Side-chain replacements in a nanobody against a bacterial SRPBCC family protein

The starting design is a nanobody that sits with all three CDR loops against its target, a bacterial SRPBCC family protein.

Target sequence: MLTKQPIAKKLNVSADVVWKVVRNIGRLDVWFPIIETCRVEGEGAGALRYMTVAGGGEIRDTIEEIDDVTMRLTYLRPLSPFPVTYYKGTVEVFKSYDGLAIVVWTIDFESEPEDAASVAELVRSAISDGIDGMERDLRGA

Starting design: QLQLVESGGGLVQAGGSMRLSCAASRNIGFLTIGWHRQAPGKQRELVAKIFVHNARYADSVKGRFTISRDNTKNTVYLQMNSLKVEDTAVYYCAAEVDSGSRFYWGQGTQVTVSS

The predicted pose of the binder on its target:
Amino acid sequence: MLTKQPIAKKLNVSADVVWKVVRNIGRLDVWFPIIETCRVEGEGAGALRYMTVAGGGEIRDTIEEIDDVTMRLTYLRPLSPFPVTYYKGTVEVFKSYDGLAIVVWTIDFESEPEDAASVAELVRSAISDGIDGMERDLRGA
Amino acid sequence: QLQLVESGGGLVQAGGSMRLSCAASRNIGFLTIGWHRQAPGKQRELVAKIFVHNARYADSVKGRFTISRDNTKNTVYLQMNSLKVEDTAVYYCAAEVDSGSRFYWGQGTQVTVSS
């Protein structure tokens, strides 16, 4: 079963500043609450990202694209503690009417139908907290 | 690192009930947590597992056992009802690190069902 879970939030930070954080793929452990460790091998598209989450679960991402013109980043997640067979993240930064950022973070995942709601709930909560953590870090918290 | 400690095992008569607890040293809300058991001379087998709210059971325990979790206490439970002699085993708590490939294991707790 393929599921699409978007999360969108407006931040009190300019879009250009937010994009600099989003494109810096190796710093999620600084601002994303459930990420405990984060390291990267390589740079840009094709880079490998290795993370641990709260409780010791392991994540491995492949960075697919980083587009500075559209402020869009995509990654694949071939390894995670979630019961999924496919996982892709898309982070997009838009400039709102007032020059502040709108972040849209979309997860596309494939799972057994029985797991879809649980994965979507977990992902939504984690990413919502992640975007809030990004804003707090940028505002000097 | 994650530590899992089982408790609640012991001796129980057939037809009785027992609840096992698995206390985790860290937040386990993002992990699949399971109970496995190993009877003498047999291989360890999955009994039940839970991811967020989705629980799954081995056919041999469906309708008799219930897995649940309390994330505020970092604890997972196995309620065992209508116990049978063949349920006698060491019961282990396990956390899935990467969706079924690697695990953190507890030390186990003995459950003995007498006729």
């Amino acid at each position: 079963m393929l599921t699409k879970q978007p999360i969108a939030k407006k931040l009190n930070v300019s879009a250009d500043v937010v994009w600099k954080v989003v494109r810096n793929i190796g710093r999620l452990d600084v601002w994303f609450p459930i990420i405990e460790t984060c390291r990267v091998e390589g740079e840009g598209a094709g880079a490998l990202r290795y993370m641990t989450v709260a409780g010791g679960g392991e994540i491995r991402d492949t960075i697919e694209e980083i587009d500075d013109v559209t402020m869009r980043l995509t990654y694949l997640r071939p390894l995670s503690p979630f019961p999924v067979t496919y996982y892709k993240g898309t982070v997009e930064v838009f400039k709102s009417y007032d020059g502040l950022a709108i972040v849209v973070w979309t997860i596309d995942f494939e799972s057994e139908p029985e797991d879809a709601a649980s994965v979507a709930e977990l992902v939504r909560s984690a990413i919502s907290d992640g975007i809030d953590g990004m804003e707090r870090d940028l505002r000097g918290a | 690192q994650l530590q899992l400690v089982e408790s609640g095992g012991g001796l129980v008569q057939a037809g009785g009930s027992m609840r096992l607890s698995c206390a985790a040293s860290r937040n386990i809300g993002f992990l699949t947590i399971g109970w496995h058991r190993q009877a003498p001379g047999k291989q360890r087998e999955l009994v039940a597992k839970i991811f967020v709210h989705n629980a799954r059971y081995a056919d041999s325990v469906k309708g008799r056992f219930t897995i649940s979790r309390d994330n505020t206490k970092n604890t997972v439970y196995l309620q065992m009802n209508s116990l049978k002699v063949e349920d006698t085993a060491v019961y282990y708590c396990a956390a899935e690190v990467d969706s079924g490939s690697r695990f953190y294991w507890g030390q186990g707790t003995q459950v003995t069902v007498s006729s």

Numbering runs sequentially along each chain, not by an antibody scheme, and residues belong to the nanobody unless marked as the target's. F30, F51 and V52 gather around target L122, while R26, R56 and R102 form salt bridges with target E36, D115 and E58, respectively. All structures and binding changes here are computational predictions, not observations. Each variant is built on and compared with the baseline, the best design so far.

1. What does G29R/N54S/G100R do? It ranks better and becomes the baseline. In CDR2, S54 keeps a hydrogen bond to the backbone of target E114 and exchanges target D115 for S118. R29 in CDR1 hydrogen-bonds to target S125, and R100 in CDR3 rests on target L79. Both arginines reach further than glycine can, but any of the replacements could be responsible.

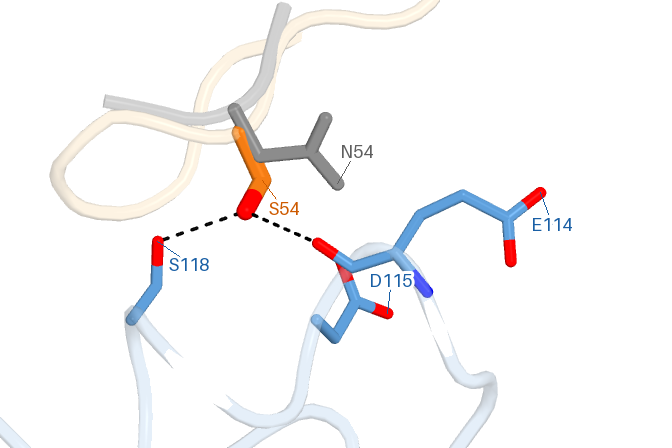
N54S beside target E114, D115 and S118, with the old side chain gray, the new one orange and target residues blue. Only one of the repeated predictions is pictured each time, with dashes for its possible hydrogen bonds; the text follows the consensus of the predictions, so the two can differ.

2. How does L31S/S54Y/D98L fare? It ranks far worse, and the model cannot place it reliably. Serine in CDR1 may give up L31's nonpolar contact with target P81, and tyrosine may crowd the target helix at S118, but both explanations are tentative.

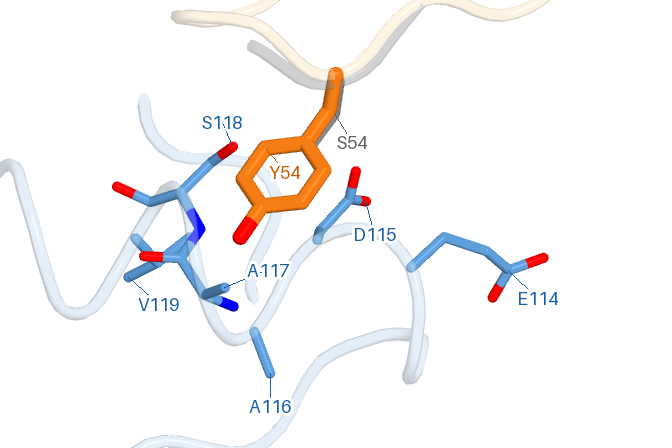
S54Y overlaid on the baseline's pose, near target E114, D115 and S118.

3. Is R26D/S54M/R102K favorable or unfavorable? It is computed to be strongly unfavorable. D26 in CDR1 faces target E36 with a like charge, probably turning attraction into repulsion, and M54 loses serine's hydrogen bonds. K102 in CDR3 preserves the salt bridge to target E58, making it a less likely cause.

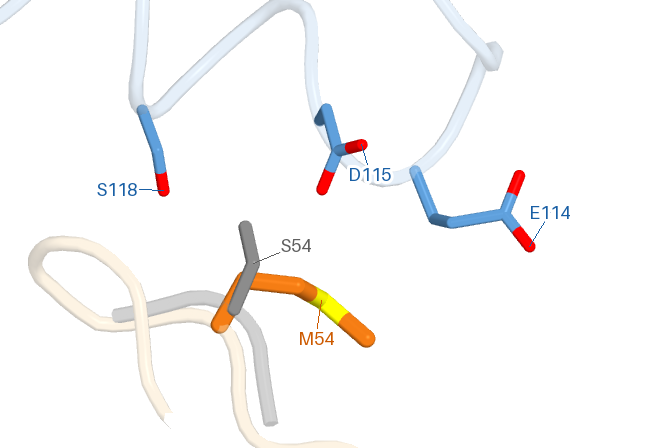
S54M with target E114, D115 and S118.

4. Where does S54R/R56I/R100Y rank? It ranks worse. In CDR2, R54 takes over the salt bridge to target D115 that isoleucine cannot make, but hydrogen bonds to target S118 disappear, which may be the cost. Y100 lies against target L79, as arginine does.

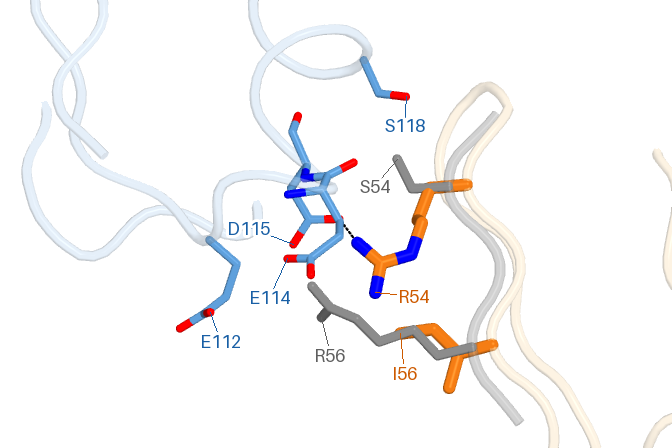
S54R/R56I near target E112, E114, D115 and S118.

5. What follows from R29V/V52Y/R102W? The variant is predicted to bind more weakly. Y52 in CDR2 extends its packing to target E121, but H53 loses its hydrogen bond there. Removing the arginines also removes the hydrogen bond to target S125 and the salt bridge to target E58. Extra bulk apparently cannot repay these polar losses.

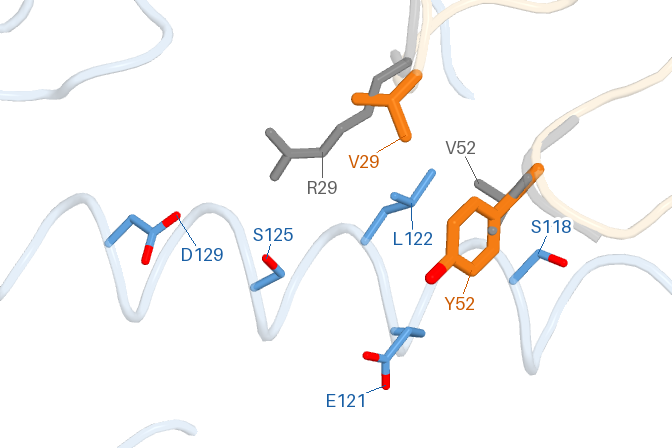
V52Y/R29V alongside target S118, E121, L122 and S125.

6. How does F30M/R56K compare? It is predicted to bind more tightly and becomes the baseline. M30 in CDR1 still touches target I34 and L122, and trades target A54 for V53 and F82, suggesting that a flexible chain suits this hydrophobic patch. K56 keeps the salt bridge to target D115 and adds packing against target E114. Either replacement, or both, may help.

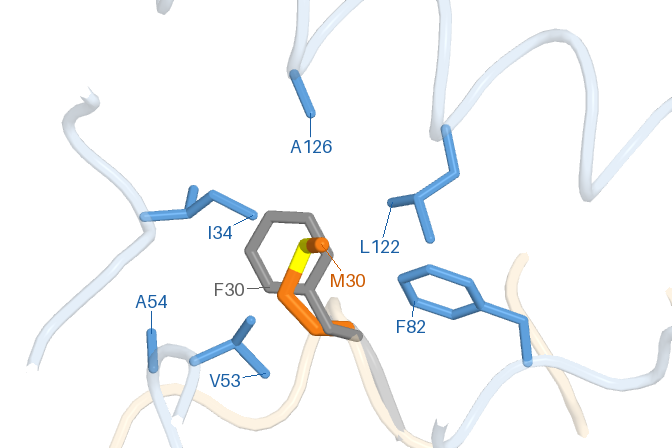
F30M among target I34, V53, A54, F82 and L122.

7. What happens with R29L/M30I? By the model, it is much less likely to bind. Isoleucine, shorter than methionine and branched near the backbone, loses target I34 and F82. Position 29 only grazes the target before and after, so poorer filling of the patch is the likelier cause.

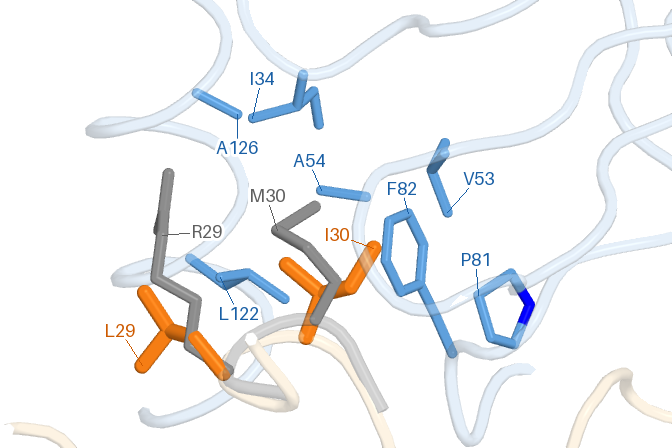
M30I/R29L with target I34, V53, F82 and L122.

8. What is the effect of R26N/K56Y/R102L? It ranks far worse. Each CDR gives up a positive charge, breaking the original salt bridges to target E36, D115 and E58. N26 hydrogen-bonds to target E36 and R100 steps in at target E58, but this seems too little for such an acidic surface.

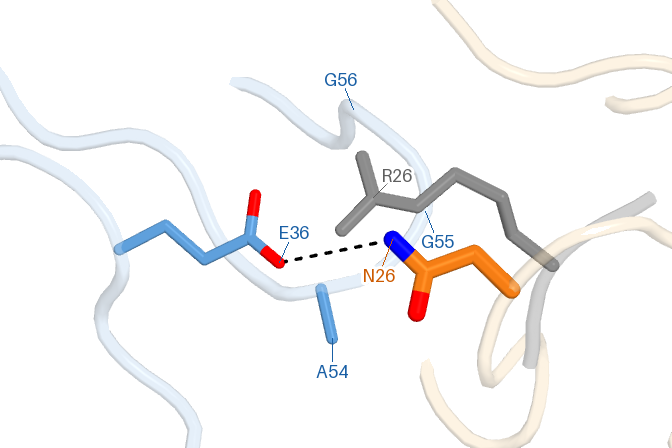
R26N beside target E36 and G55.

9. Does V52L/S99L/Y104S change the prediction? Yes, it is computed to be unfavorable. L52 adds contact with target E121, but in CDR3, L99 loses the backbone hydrogen bond to target S80, and the small S104 lets go of target G56. CDR1 also loses contacts with target G55, so the loosening may spread between loops.

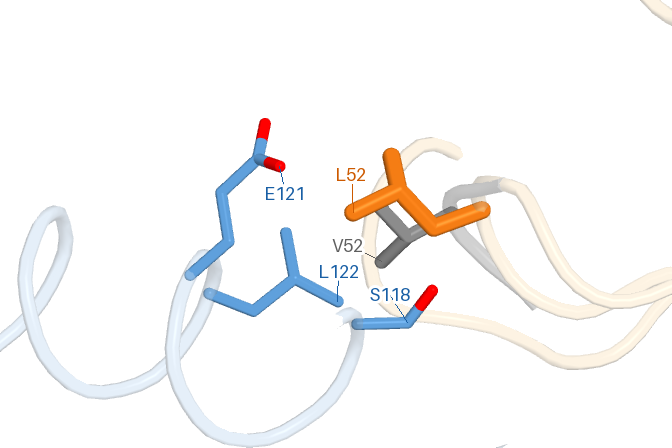
V52L against target S118, E121 and L122.

10. What about R26Y/T32G/S99N? It ranks about the same, and the baseline stays. Y26 gives up the salt bridge to target E36, while N99's amide adds a hydrogen bond to the backbone of target V84. Position 32 in CDR1 remains at the fringe of target P81. Gains and losses may cancel.

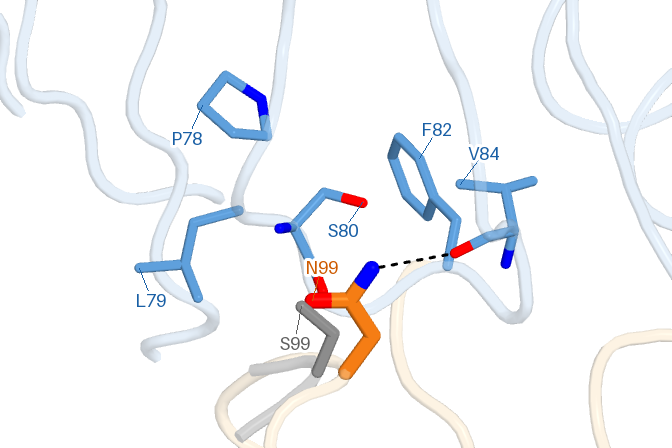
S99N near target S80, F82 and V84.

11. How does T32F/H53T/D98K turn out? Much weaker binding is predicted. In CDR2, the shorter T53 loses histidine's hydrogen bonds to target S118 and E121, and K56 loses its salt bridge. K98 in CDR3 removes a like charge near target E58 but leaves target L79. These losses appear to outweigh F32's new contact with target P83.

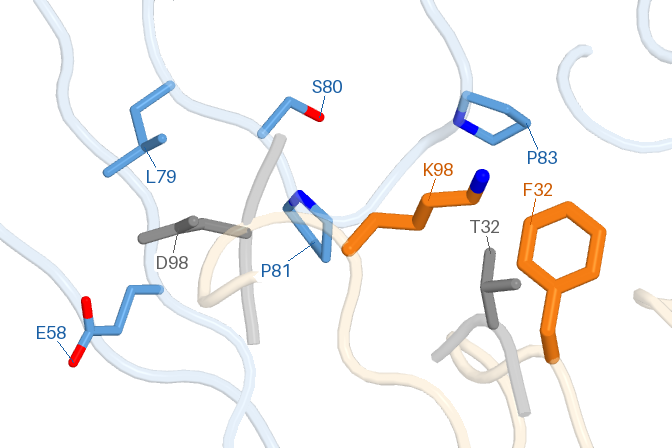
D98K/T32F with target E58, L79, P81 and P83.

12. What does M30K/K56Y bring? It ranks far worse, with no dependable bound arrangement. Lysine would put a charge into the hydrophobic patch around target I34 and F82, and tyrosine cannot form a salt bridge with target D115. Either could explain the drop.

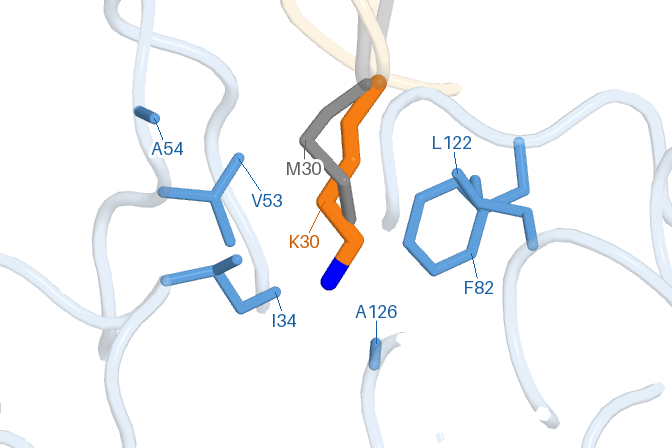
M30K overlaid on the baseline's pose, among target I34, V53, F82 and L122.

13. Where does I28V/S99N/S101G stand? It is computed to be favorable and becomes the baseline. N99 keeps the backbone bond to target S80 and again reaches target V84, while R100 gains a hydrogen bond to the backbone of target P78. V28 in CDR1 only brushes target G55, and G101 in CDR3 makes no lasting contact, so any contribution from them may come through loop shape.

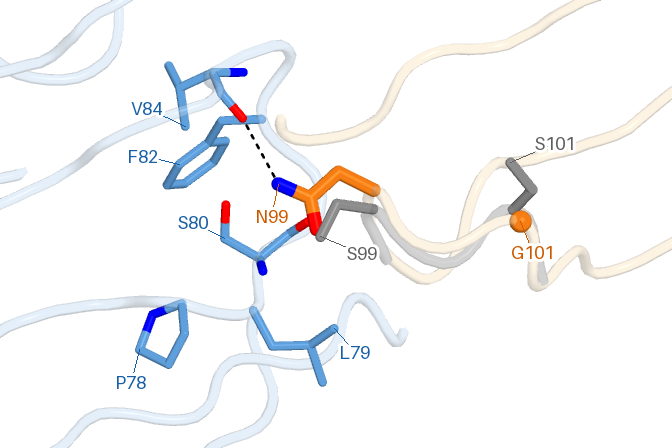
S99N/S101G beside target P78, S80 and V84.

14. How does the model judge F51V/H53N/V97Y? It finds the variant much less likely to bind. F51 in CDR2 spans target F82, P83, S118, V119 and L122, whereas valine reaches only target P83, and N53 loses histidine's hydrogen bonds. Y97 in CDR3 keeps the backbone bond to target E58, so the damage probably lies in CDR2.

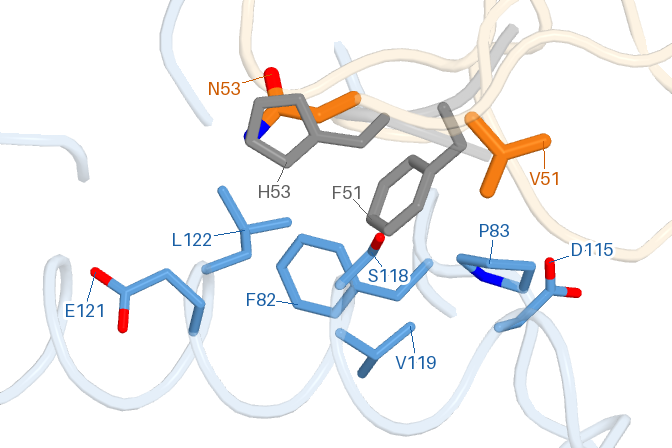
F51V/H53N with target F82, P83, S118, E121 and L122.

15. What comes of L31I/V52S/S54R? It is predicted to bind far more weakly. I31 retains leucine's contacts, but the small, polar S52 scarcely meets target S118 and L122. R54 forms salt bridges with target E114 and D115, yet H53 loses its hydrogen bonds. Close fit seems to matter more here than added charge.

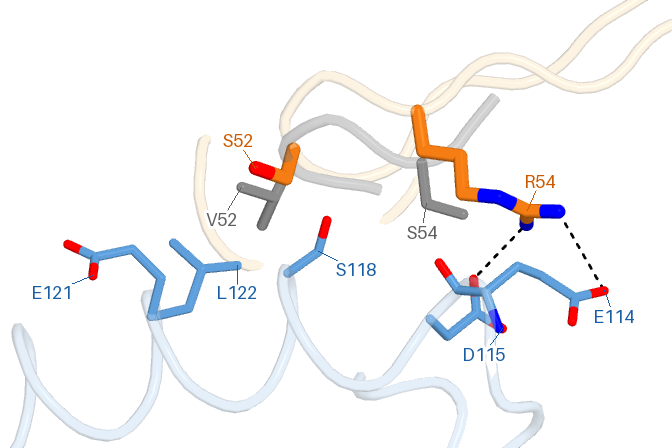
S54R/V52S near target E114, D115, S118 and L122.

The best design overall is variant 13, which carries I28V/G29R/F30M/N54S/R56K/S99N/G100R/S101G and ranks far better than the start, with a confidently predicted interface.

Final design: QLQLVESGGGLVQAGGSMRLSCAASRNVRMLTIGWHRQAPGKQRELVAKIFVHSAKYADSVKGRFTISRDNTKNTVYLQMNSLKVEDTAVYYCAAEVDNRGRFYWGQGTQVTVSS

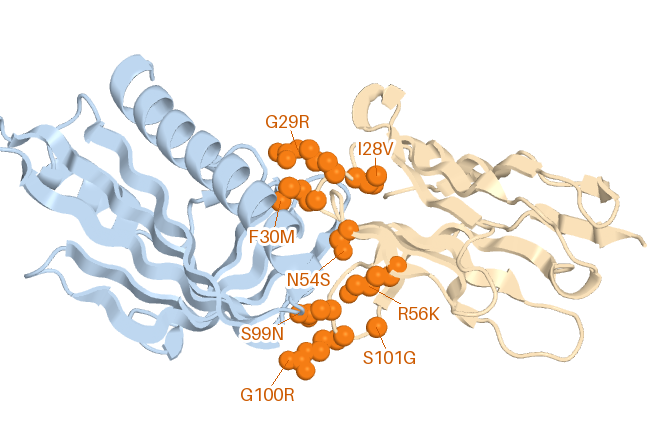
The whole final complex, with the target pale blue, the nanobody pale orange and side chains that differ from the start as orange spheres.

Because the replacements come in groups, preferences at single positions are inferences. The predictions favor a hydrophobic center around target F82 and L122: flexible methionine at 30, an aromatic ring at 51 and compact valine at 52. Around it, they favor histidine at 53 and a small serine at 54 for hydrogen bonds to the target helix, and asparagine at 99 for the backbone of a target loop. Positive side chains suit 56 and 102, opposite target D115 and E58, while the one at 26 appears more dispensable. The predictions argue against charge or branching at 30, shrinking 51 or 53, bulk at 54, an acid at 26 and stripping away the salt bridges.